The site considered here, on a DUF2087 domain-containing protein from Catenuloplanes, poses a problem of mixed chemistry. Acidic and basic side chains lie close together across its helices and loops, interspersed with small nonpolar patches. A binder must cover those patches without burying charges that it cannot satisfy. The binder here is a nanobody, and each trial mutates the running best, initially the starting design. All structures and outcomes are computational predictions, and none comes from an assay.

Target sequence: MSDADDAAVRTFVRDGRLTAMPGKLSRRRAVLDHLARASFAPGRRYREPEINDILRAWCDGVPGVDHVAIRRYLIDLDILAREDGLYWRAYEA

Starting nanobody: QVQLQESGGGLVQAGGSLRLSCTVSGRTFGSVYGGWFRQAAGKGREFVAAMLIRSGITYHTDSVKGRFTISKDSAKNTMYLQMNSLKPEDTAVYYCAHGRVLNPDTGDAEYANWGQGTQVTVSS

A model of the two together, with the target as the first chain:
Amino acid sequence: MSDADDAAVRTFVRDGRLTAMPGKLSRRRAVLDHLARASFAPGRRYREPEINDILRAWCDGVPGVDHVAIRRYLIDLDILAREDGLYWRAYEA
Amino acid sequence: QVQLQESGGGLVQAGGSLRLSCTVSGRTFGSVYGGWFRQAAGKGREFVAAMLIRSGITYHTDSVKGRFTISKDSAKNTMYLQMNSLKPEDTAVYYCAHGRVLNPDTGDAEYANWGQGTQVTVSS
């Protein structure tokens, strides 16, 4: 993890929650990689309701950030994979 | 900070029932799962049951499925383990925990806050 990645996490993560969603793609990727490593067990498949509860813990009470957006970004950035209603980490962590 | 306190352990005859309680205090930011683990004398700590704190979806290890039920009372900040049809092999120290990562197939948990444990002894 680079110094820039560490700085992004320090800026956007407080007390195990997001303070905001980073606008810059490199920072967004760094923060969401951190979230995934802190949230999802390697090799485990998750159903969407469980994913939603996990992601809500990161954004509950944070204005402008919701779990649906986080889930979409995780898929779009290839951090999580999804097939047939199941989610898993797309790469080893 | 999350602080956990178990109660309700004791001695019970085989076939009997007990209900364990776990009262949670402090900030619960970041906790996703509440759960119960147990450790028999001379053995490692093993997963018993867990629930998603928000949605209430539950997981139980195979050996307790159908006999143990995890539940919560959100108004009291209390999680429960109802243990029915108890067997001598259920004898252990039972721990409650809160955490962010659980693999219910392996019992691995990360970032969990743990209670001090309560003894359950099941006599034949």
């Amino acid at each position: 993890m680079s110094d820039a990645d560490d700085a992004a996490v320090r800026t956007f993560v407080r007390d195990g929650r997001l303070t905001a969603m980073p606008g810059k793609l490199s920072r967004r990727r760094a923060v969401l990689d951190h979230l995934a490593r802190a949230s999802f067990a390697p090799g485990r498949r998750y159903r969407e309701p469980e994913i939603n509860d996990i992601l809500r813990a990161w954004c509950d009470g944070v204005p402008g950030v919701d779990h649906v957006a986080i889930r979409r970004y995780l898929i779009d950035l290839d951090i999580l994979a999804r097939e047939d209603g199941l989610y898993w980490r797309a790469y080893e962590a | 900070q999350v602080q956990l306190q178990e109660s309700g352990g004791g001695l019970v005859q085989a076939g009997g029932s007990l209900r364990l309680s776990c009262t949670v205090s402090g900030r619960t930011f970041g906790s996703v799962y509440g759960g119960w683990f147990r450790q028999a004398a001379g053995k490692g700590r093993e997963f018993v049951a867990a629930m998603l704190i928000r949605s209430g979806i539950t997981y139980h290890t195979d050996s307790v499925k159908g006999r143990f039920t995890i539940s919560k009372d959100s108004a009291k900040n209390t999680m429960y383990l109802q243990m029915n049809s108890l067997k001598p092999e259920d004898t252990a120290v039972y721990y409650c925990a809160h955490g962010r990562v659980l693999n219910p197939d392996t019992g691995d948990a990360e970032y969990a806050n743990w209670g001090q444990g309560t003894q359950v002894t099941v006599s034949s």

Numbering runs sequentially along each chain and follows no antibody scheme. All mutations are in the nanobody.

## Trial 1: L102E

L102E, in CDR3, gives a large predicted loss. L102 hydrogen-bonds through its backbone to target R44, whereas the variant has no reliable docked position. Glutamate retains that backbone, so the cost may lie in desolvating a carboxylate, even with an arginine nearby.

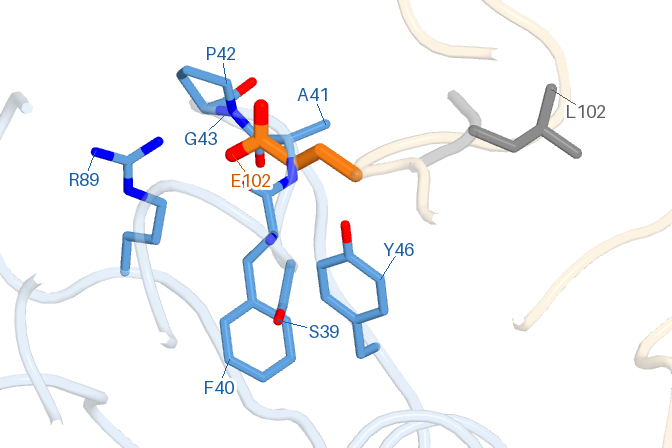
L102E overlaid on the earlier pose near target A41, P42 and Y46, with the old side chain gray, the new one orange and target residues blue. Throughout, dashed lines are the polar contacts of just the one model drawn; the text follows the consensus of the predictions, so the two can differ.

## Trial 2: Y33N/L52I/I57L

The predicted loss from Y33N/L52I/I57L is large. Beforehand, Y33 in CDR1 hydrogen-bonds to target R44 and E50, while in CDR2, L52 rests against target E50 and I57 grazes target P49. The variant cannot be placed with confidence. Asparagine is probably too short to replace tyrosine, though its effect is not isolated.

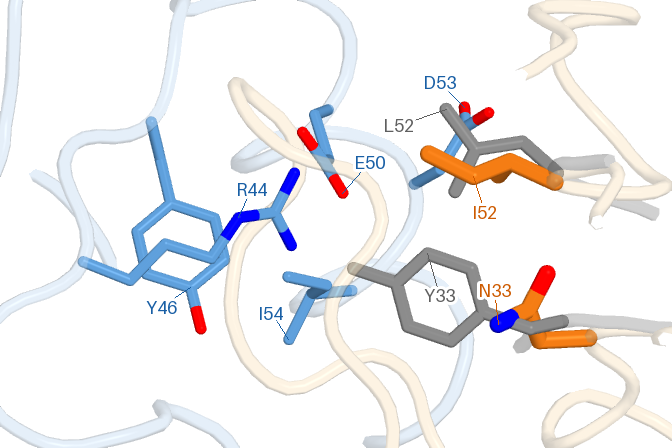
Y33N and L52I overlaid on the earlier pose, beside target R44, E50 and D53.

## Trial 3: V32Y/Y33Q/I57M

V32Y/Y33Q/I57M also brings a large predicted loss, with no dependable pose. V32, in CDR1, normally sits against target I54, where tyrosine could be too bulky. Glutamine at 33 can still form hydrogen bonds but lacks the ring that lies against target E50. The share due to M57 is unknown.

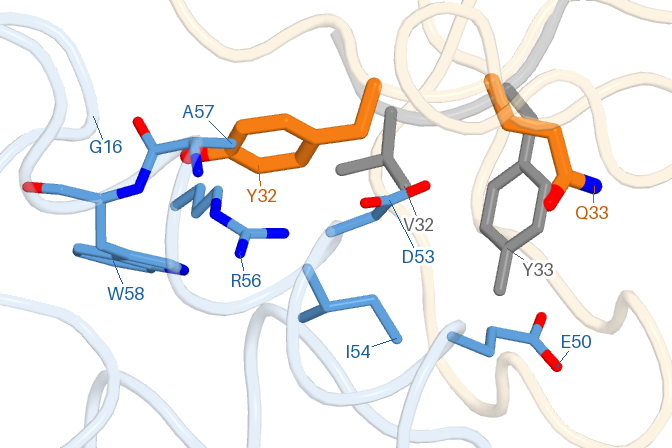
V32Y and Y33Q overlaid on the earlier pose, near target E50, I54 and W58.

## Trial 4: L52I

On its own, L52I produces a large predicted loss. Isoleucine keeps leucine's contact with target E50 and adds target D53, but nanobody S55 loses its backbone hydrogen bond to that aspartate. Branching nearer the main chain may displace CDR2 enough to trade a well-aligned polar bond for less useful packing.

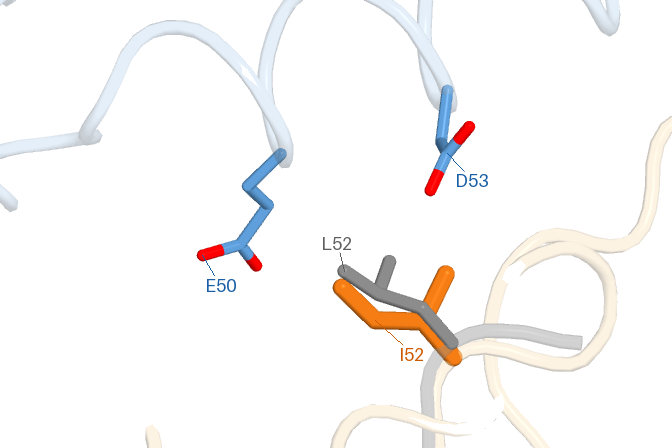
L52I beside target E50 and D53.

## Trial 5: S55L

A large predicted loss follows S55L. This CDR2 serine binds target D53 through both backbone and hydroxyl, a compact arrangement well suited to a carboxylate. Leucine offers nonpolar bulk in place of the hydroxyl, which plausibly explains why no convincing complex emerges.

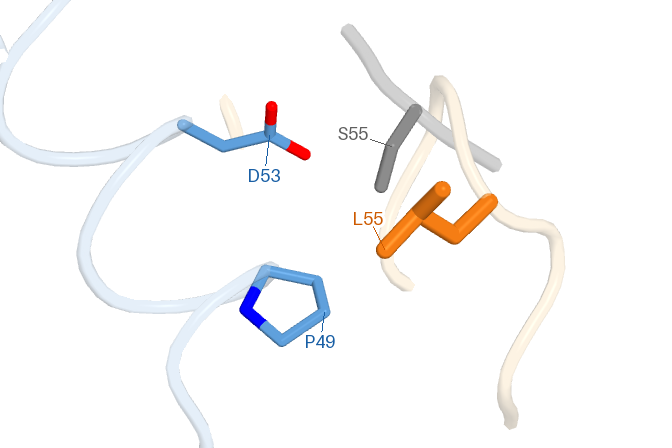
S55L near target P49 and D53.

## Trial 6: G30N/L102F/N103D

Together, G30N/L102F/N103D incur a large predicted loss. In CDR1, G30 only brushes target A57, while N30 hydrogen-bonds to the backbone of target D15. F102 preserves the backbone bond to target R44, and position 103 in CDR3 remains marginal. Nanobody L52 and R54 add packing against target D53 and D60, respectively. These apparently benign changes do not explain the outcome.

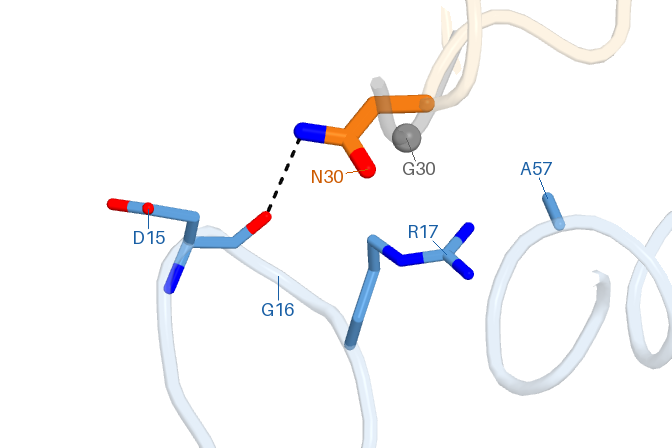
G30N among target D15, G16, R17 and A57.

## Trial 7: Y111F

Y111F yields a predicted gain and becomes the running best. The CDR3 tyrosine leans on target A38, whereas phenylalanine makes no lasting contact with the target. The contacts therefore do not account for the benefit; removing the hydroxyl might help the loop's own packing.

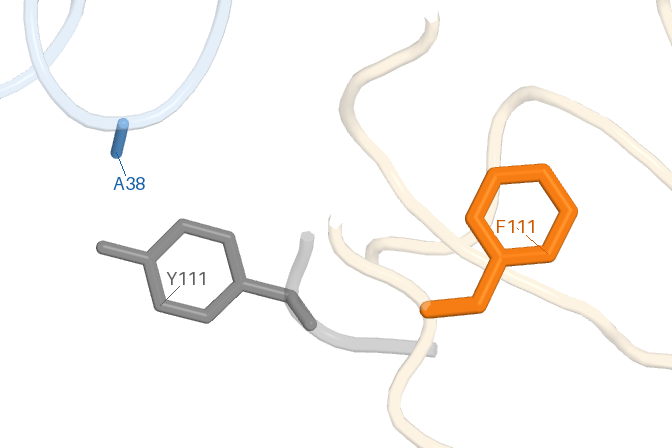
Y111F near target A38.

## Trial 8: L52I/I57T/L102D

Added to the design carrying F111, L52I/I57T/L102D causes a large predicted loss. The docking becomes uncertain, including the former contacts with target E50, P49 and R44. L52I was already costly alone and aspartate echoes the acid of trial 1, so little can be inferred about threonine at 57.

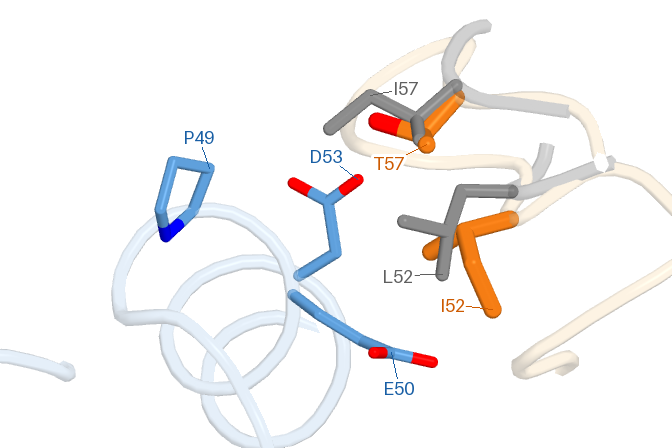
L52I and I57T overlaid on the earlier pose, beside target P49, E50 and D53.

## Trial 9: S55T/Y59F/L102Y

For S55T/Y59F/L102Y, the result is a large predicted loss, without a trustworthy pose. Phenylalanine removes the hydroxyl by which Y59, in CDR2, bonds to target E50. Threonine keeps a hydroxyl for target D53, but its methyl group may crowd the turn. Either could be responsible, as could tyrosine at 102.

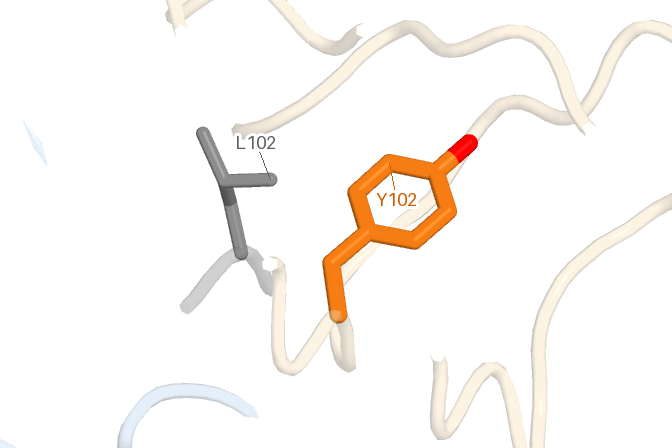
L102Y, with no target residue close enough to be drawn.

## Trial 10: Y33Q/L52I/R54M

Y33Q/L52I/R54M leads to a large predicted loss, and the binding geometry is left unresolved. Nanobody R54, in CDR2, lies along target D53 and R56 and forms a salt bridge with target D60. Methionine cannot make that bridge, but the shortened residue 33 and the unfavorable I52 confound its effect.

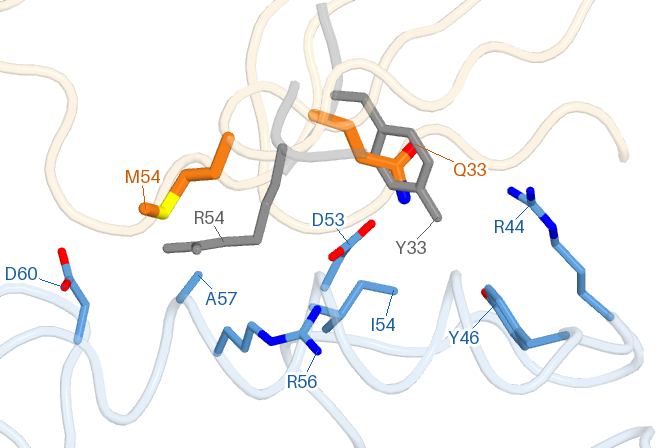
R54M and Y33Q, with target R44, D53, R56 and D60.

## Trial 11: Y33H/Y59W/R100Y

With Y33H/Y59W/R100Y, the predicted loss is again large. Both tyrosine hydroxyls directed at target E50 disappear, as does the CDR3 arginine that bonds to the backbone of target G16 and lies against target W58. No credible pose remains, perhaps because the new rings present their polar atoms at different distances and angles.

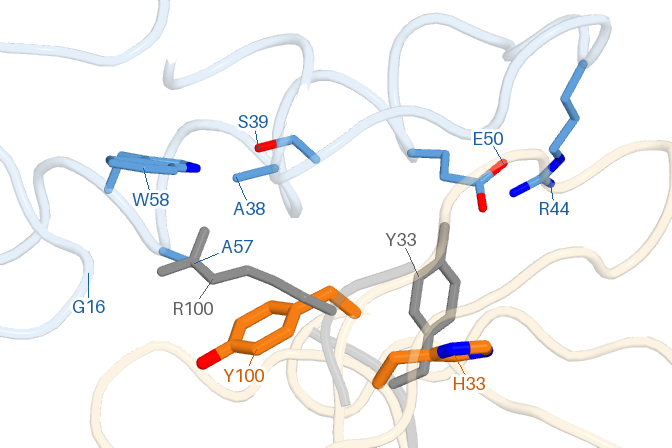
R100Y and Y33H overlaid on the earlier pose, near target G16, R44, E50 and W58.

## Trial 12: F29R/R54D/L102F

F29R/R54D/L102F registers a predicted loss, milder than the preceding ones. In CDR1, position 29 exchanges packing on target R17 for a salt bridge with target D15, and F102 retains the backbone bond to target R44. Nanobody D54, however, gives up the bridge to target D60 and approaches the negative charge of target D53. That repulsion may outweigh the new ion pair.

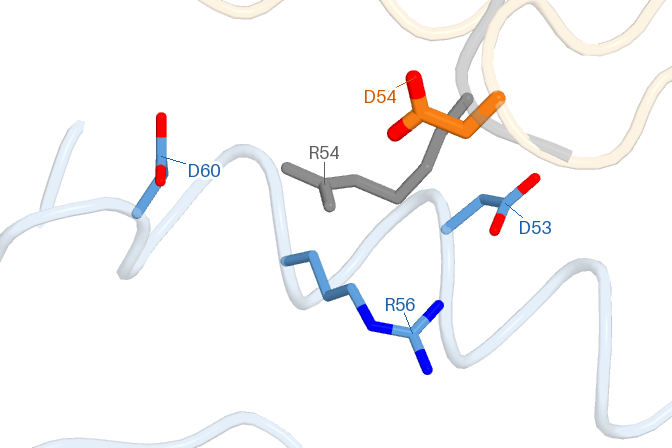
R54D among target D53, R56 and D60.

## Trial 13: S55P

S55P results in a large predicted loss, with no well-defined complex. Proline has neither a hydroxyl nor a backbone NH, so it cannot reproduce serine's bonding to target D53, and it also constrains the turn. Like leucine's result, this suggests that the aspartate needs a hydrogen-bond donor here.

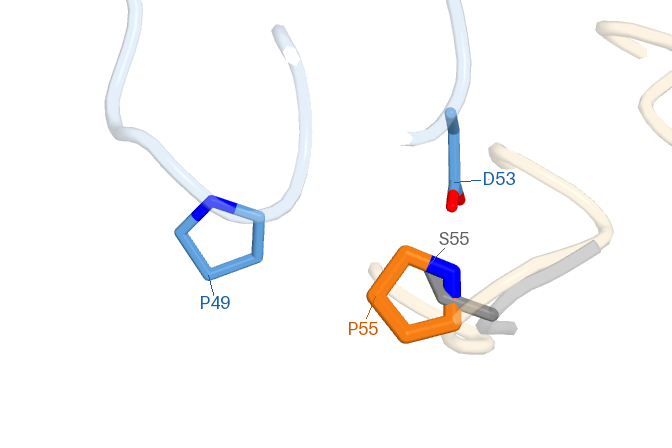
S55P overlaid on the earlier pose, near target P49 and D53.

## Trial 14: G30P/L52M/L102F

G30P/L52M/L102F delivers a predicted gain, and all three mutations join F111 in the running best. Where glycine had no steady contact, P30 nestles against target G16, R17 and A57. M52 extends leucine's contact with target E50 to target D53 and I54, while F102 keeps the backbone bond to target R44. Among the nanobody's tyrosines, Y33 lets go of target E50 and Y59 gains a hydrogen bond to target R44.

Proline may stiffen CDR1, and unbranched methionine may fit where isoleucine disturbed nanobody S55. Neither is tested alone, and F102 also appears in losing variants, so the credit belongs to the combination.

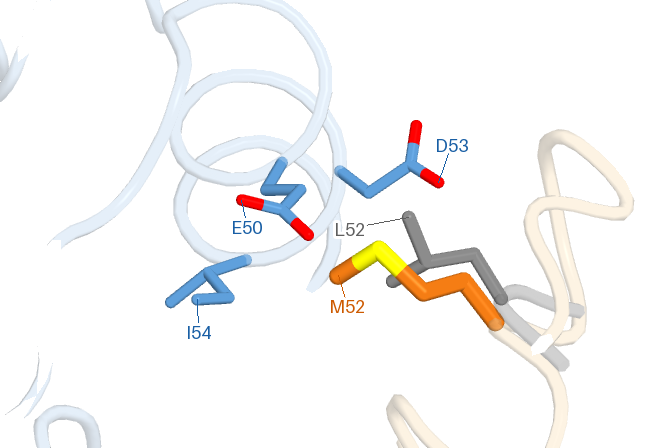
L52M beside target E50, D53 and I54.

## Trial 15: I57L/Y59F/N103D

Against this new running best, I57L/Y59F/N103D shows a large predicted loss. I57 now rests on target P49, a contact that leucine does not sustain. F59 merely skims target R44 and E50, to which tyrosine hydrogen-bonds, and nanobody M52 slips off target I54. D103 lies against target R44 as asparagine did, without forming a salt bridge. The missing hydroxyl is a likely contributor, although it is not isolated.

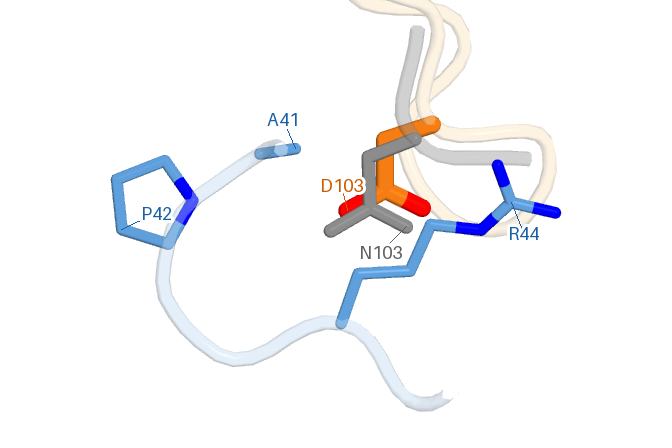
N103D near target A41, P42 and R44.

## Trial 16: P30M/M52K/F102E

P30M/M52K/F102E carries a large predicted loss and leaves the pose in doubt. It removes the proline from target G16, R17 and A57, and puts a charge where methionine covers target I54. Lysine might pair with target E50 or D53, but any such benefit does not rescue a variant that also bears the glutamate disfavored in trial 1.

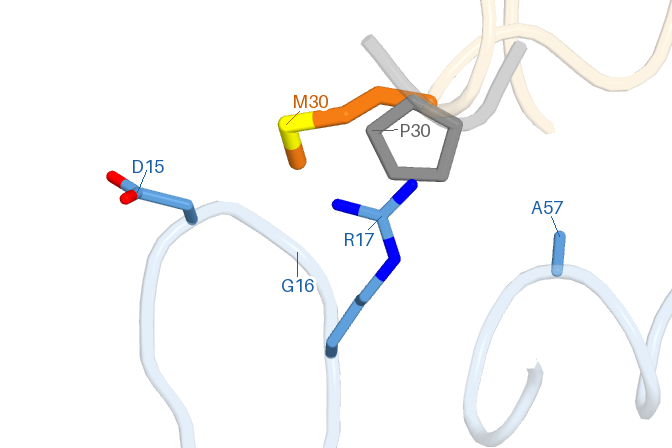
P30M overlaid on the earlier pose, near target G16, R17 and A57.

## The resulting design

The best design overall is that of trial 14, carrying G30P/L52M/L102F/Y111F. It represents a large predicted gain over the start, and its interface is modelled with confidence.

Final nanobody: QVQLQESGGGLVQAGGSLRLSCTVSGRTFPSVYGGWFRQAAGKGREFVAAMMIRSGITYHTDSVKGRFTISKDSAKNTMYLQMNSLKPEDTAVYYCAHGRVFNPDTGDAEFANWGQGTQVTVSS

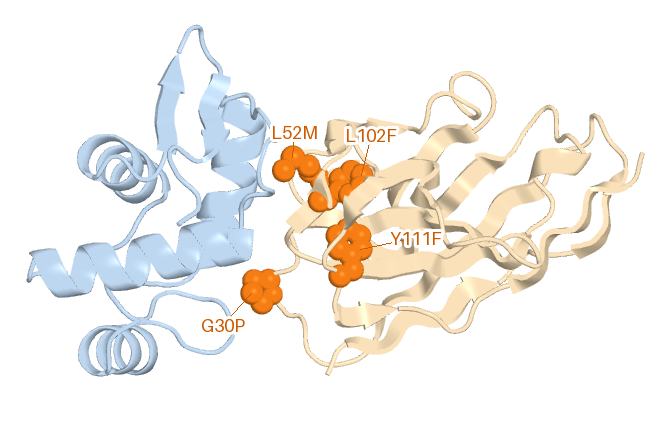
The final complex, with the target pale blue, the nanobody pale orange and side chains that differ from the start as orange spheres.

## What the target wants from a binder

The predictions favor precisely placed polar groups surrounded by nonpolar packing. Target D53 is best served by a small donor, serine, at nanobody position 55. Target R44 takes hydrogen bonds from nanobody Y33, Y59 and the backbone of residue 102, with Y59 also engaging target E50. Arginines at 54 and 100 reach target D60 and the backbone of target G16, respectively. The support for these tyrosines and arginines comes from combined mutations only.

Around this core, the favored combination places proline at 30 against target G16, R17 and A57, flexible methionine at 52 across target E50, D53 and I54, and phenylalanine at 102. Nanobody V32, I57 and V101 add compact packing on target I54, P49 and A41, respectively, and phenylalanine is preferred to tyrosine at 111.

The clearest changes to avoid are isoleucine at 52, leucine or proline at 55, and glutamate at 102, each a large predicted loss alone. An acid at 54 and removal of the hydroxyl at 59 are also suspect. An added hydrogen bond or salt bridge does not by itself ensure a predicted gain.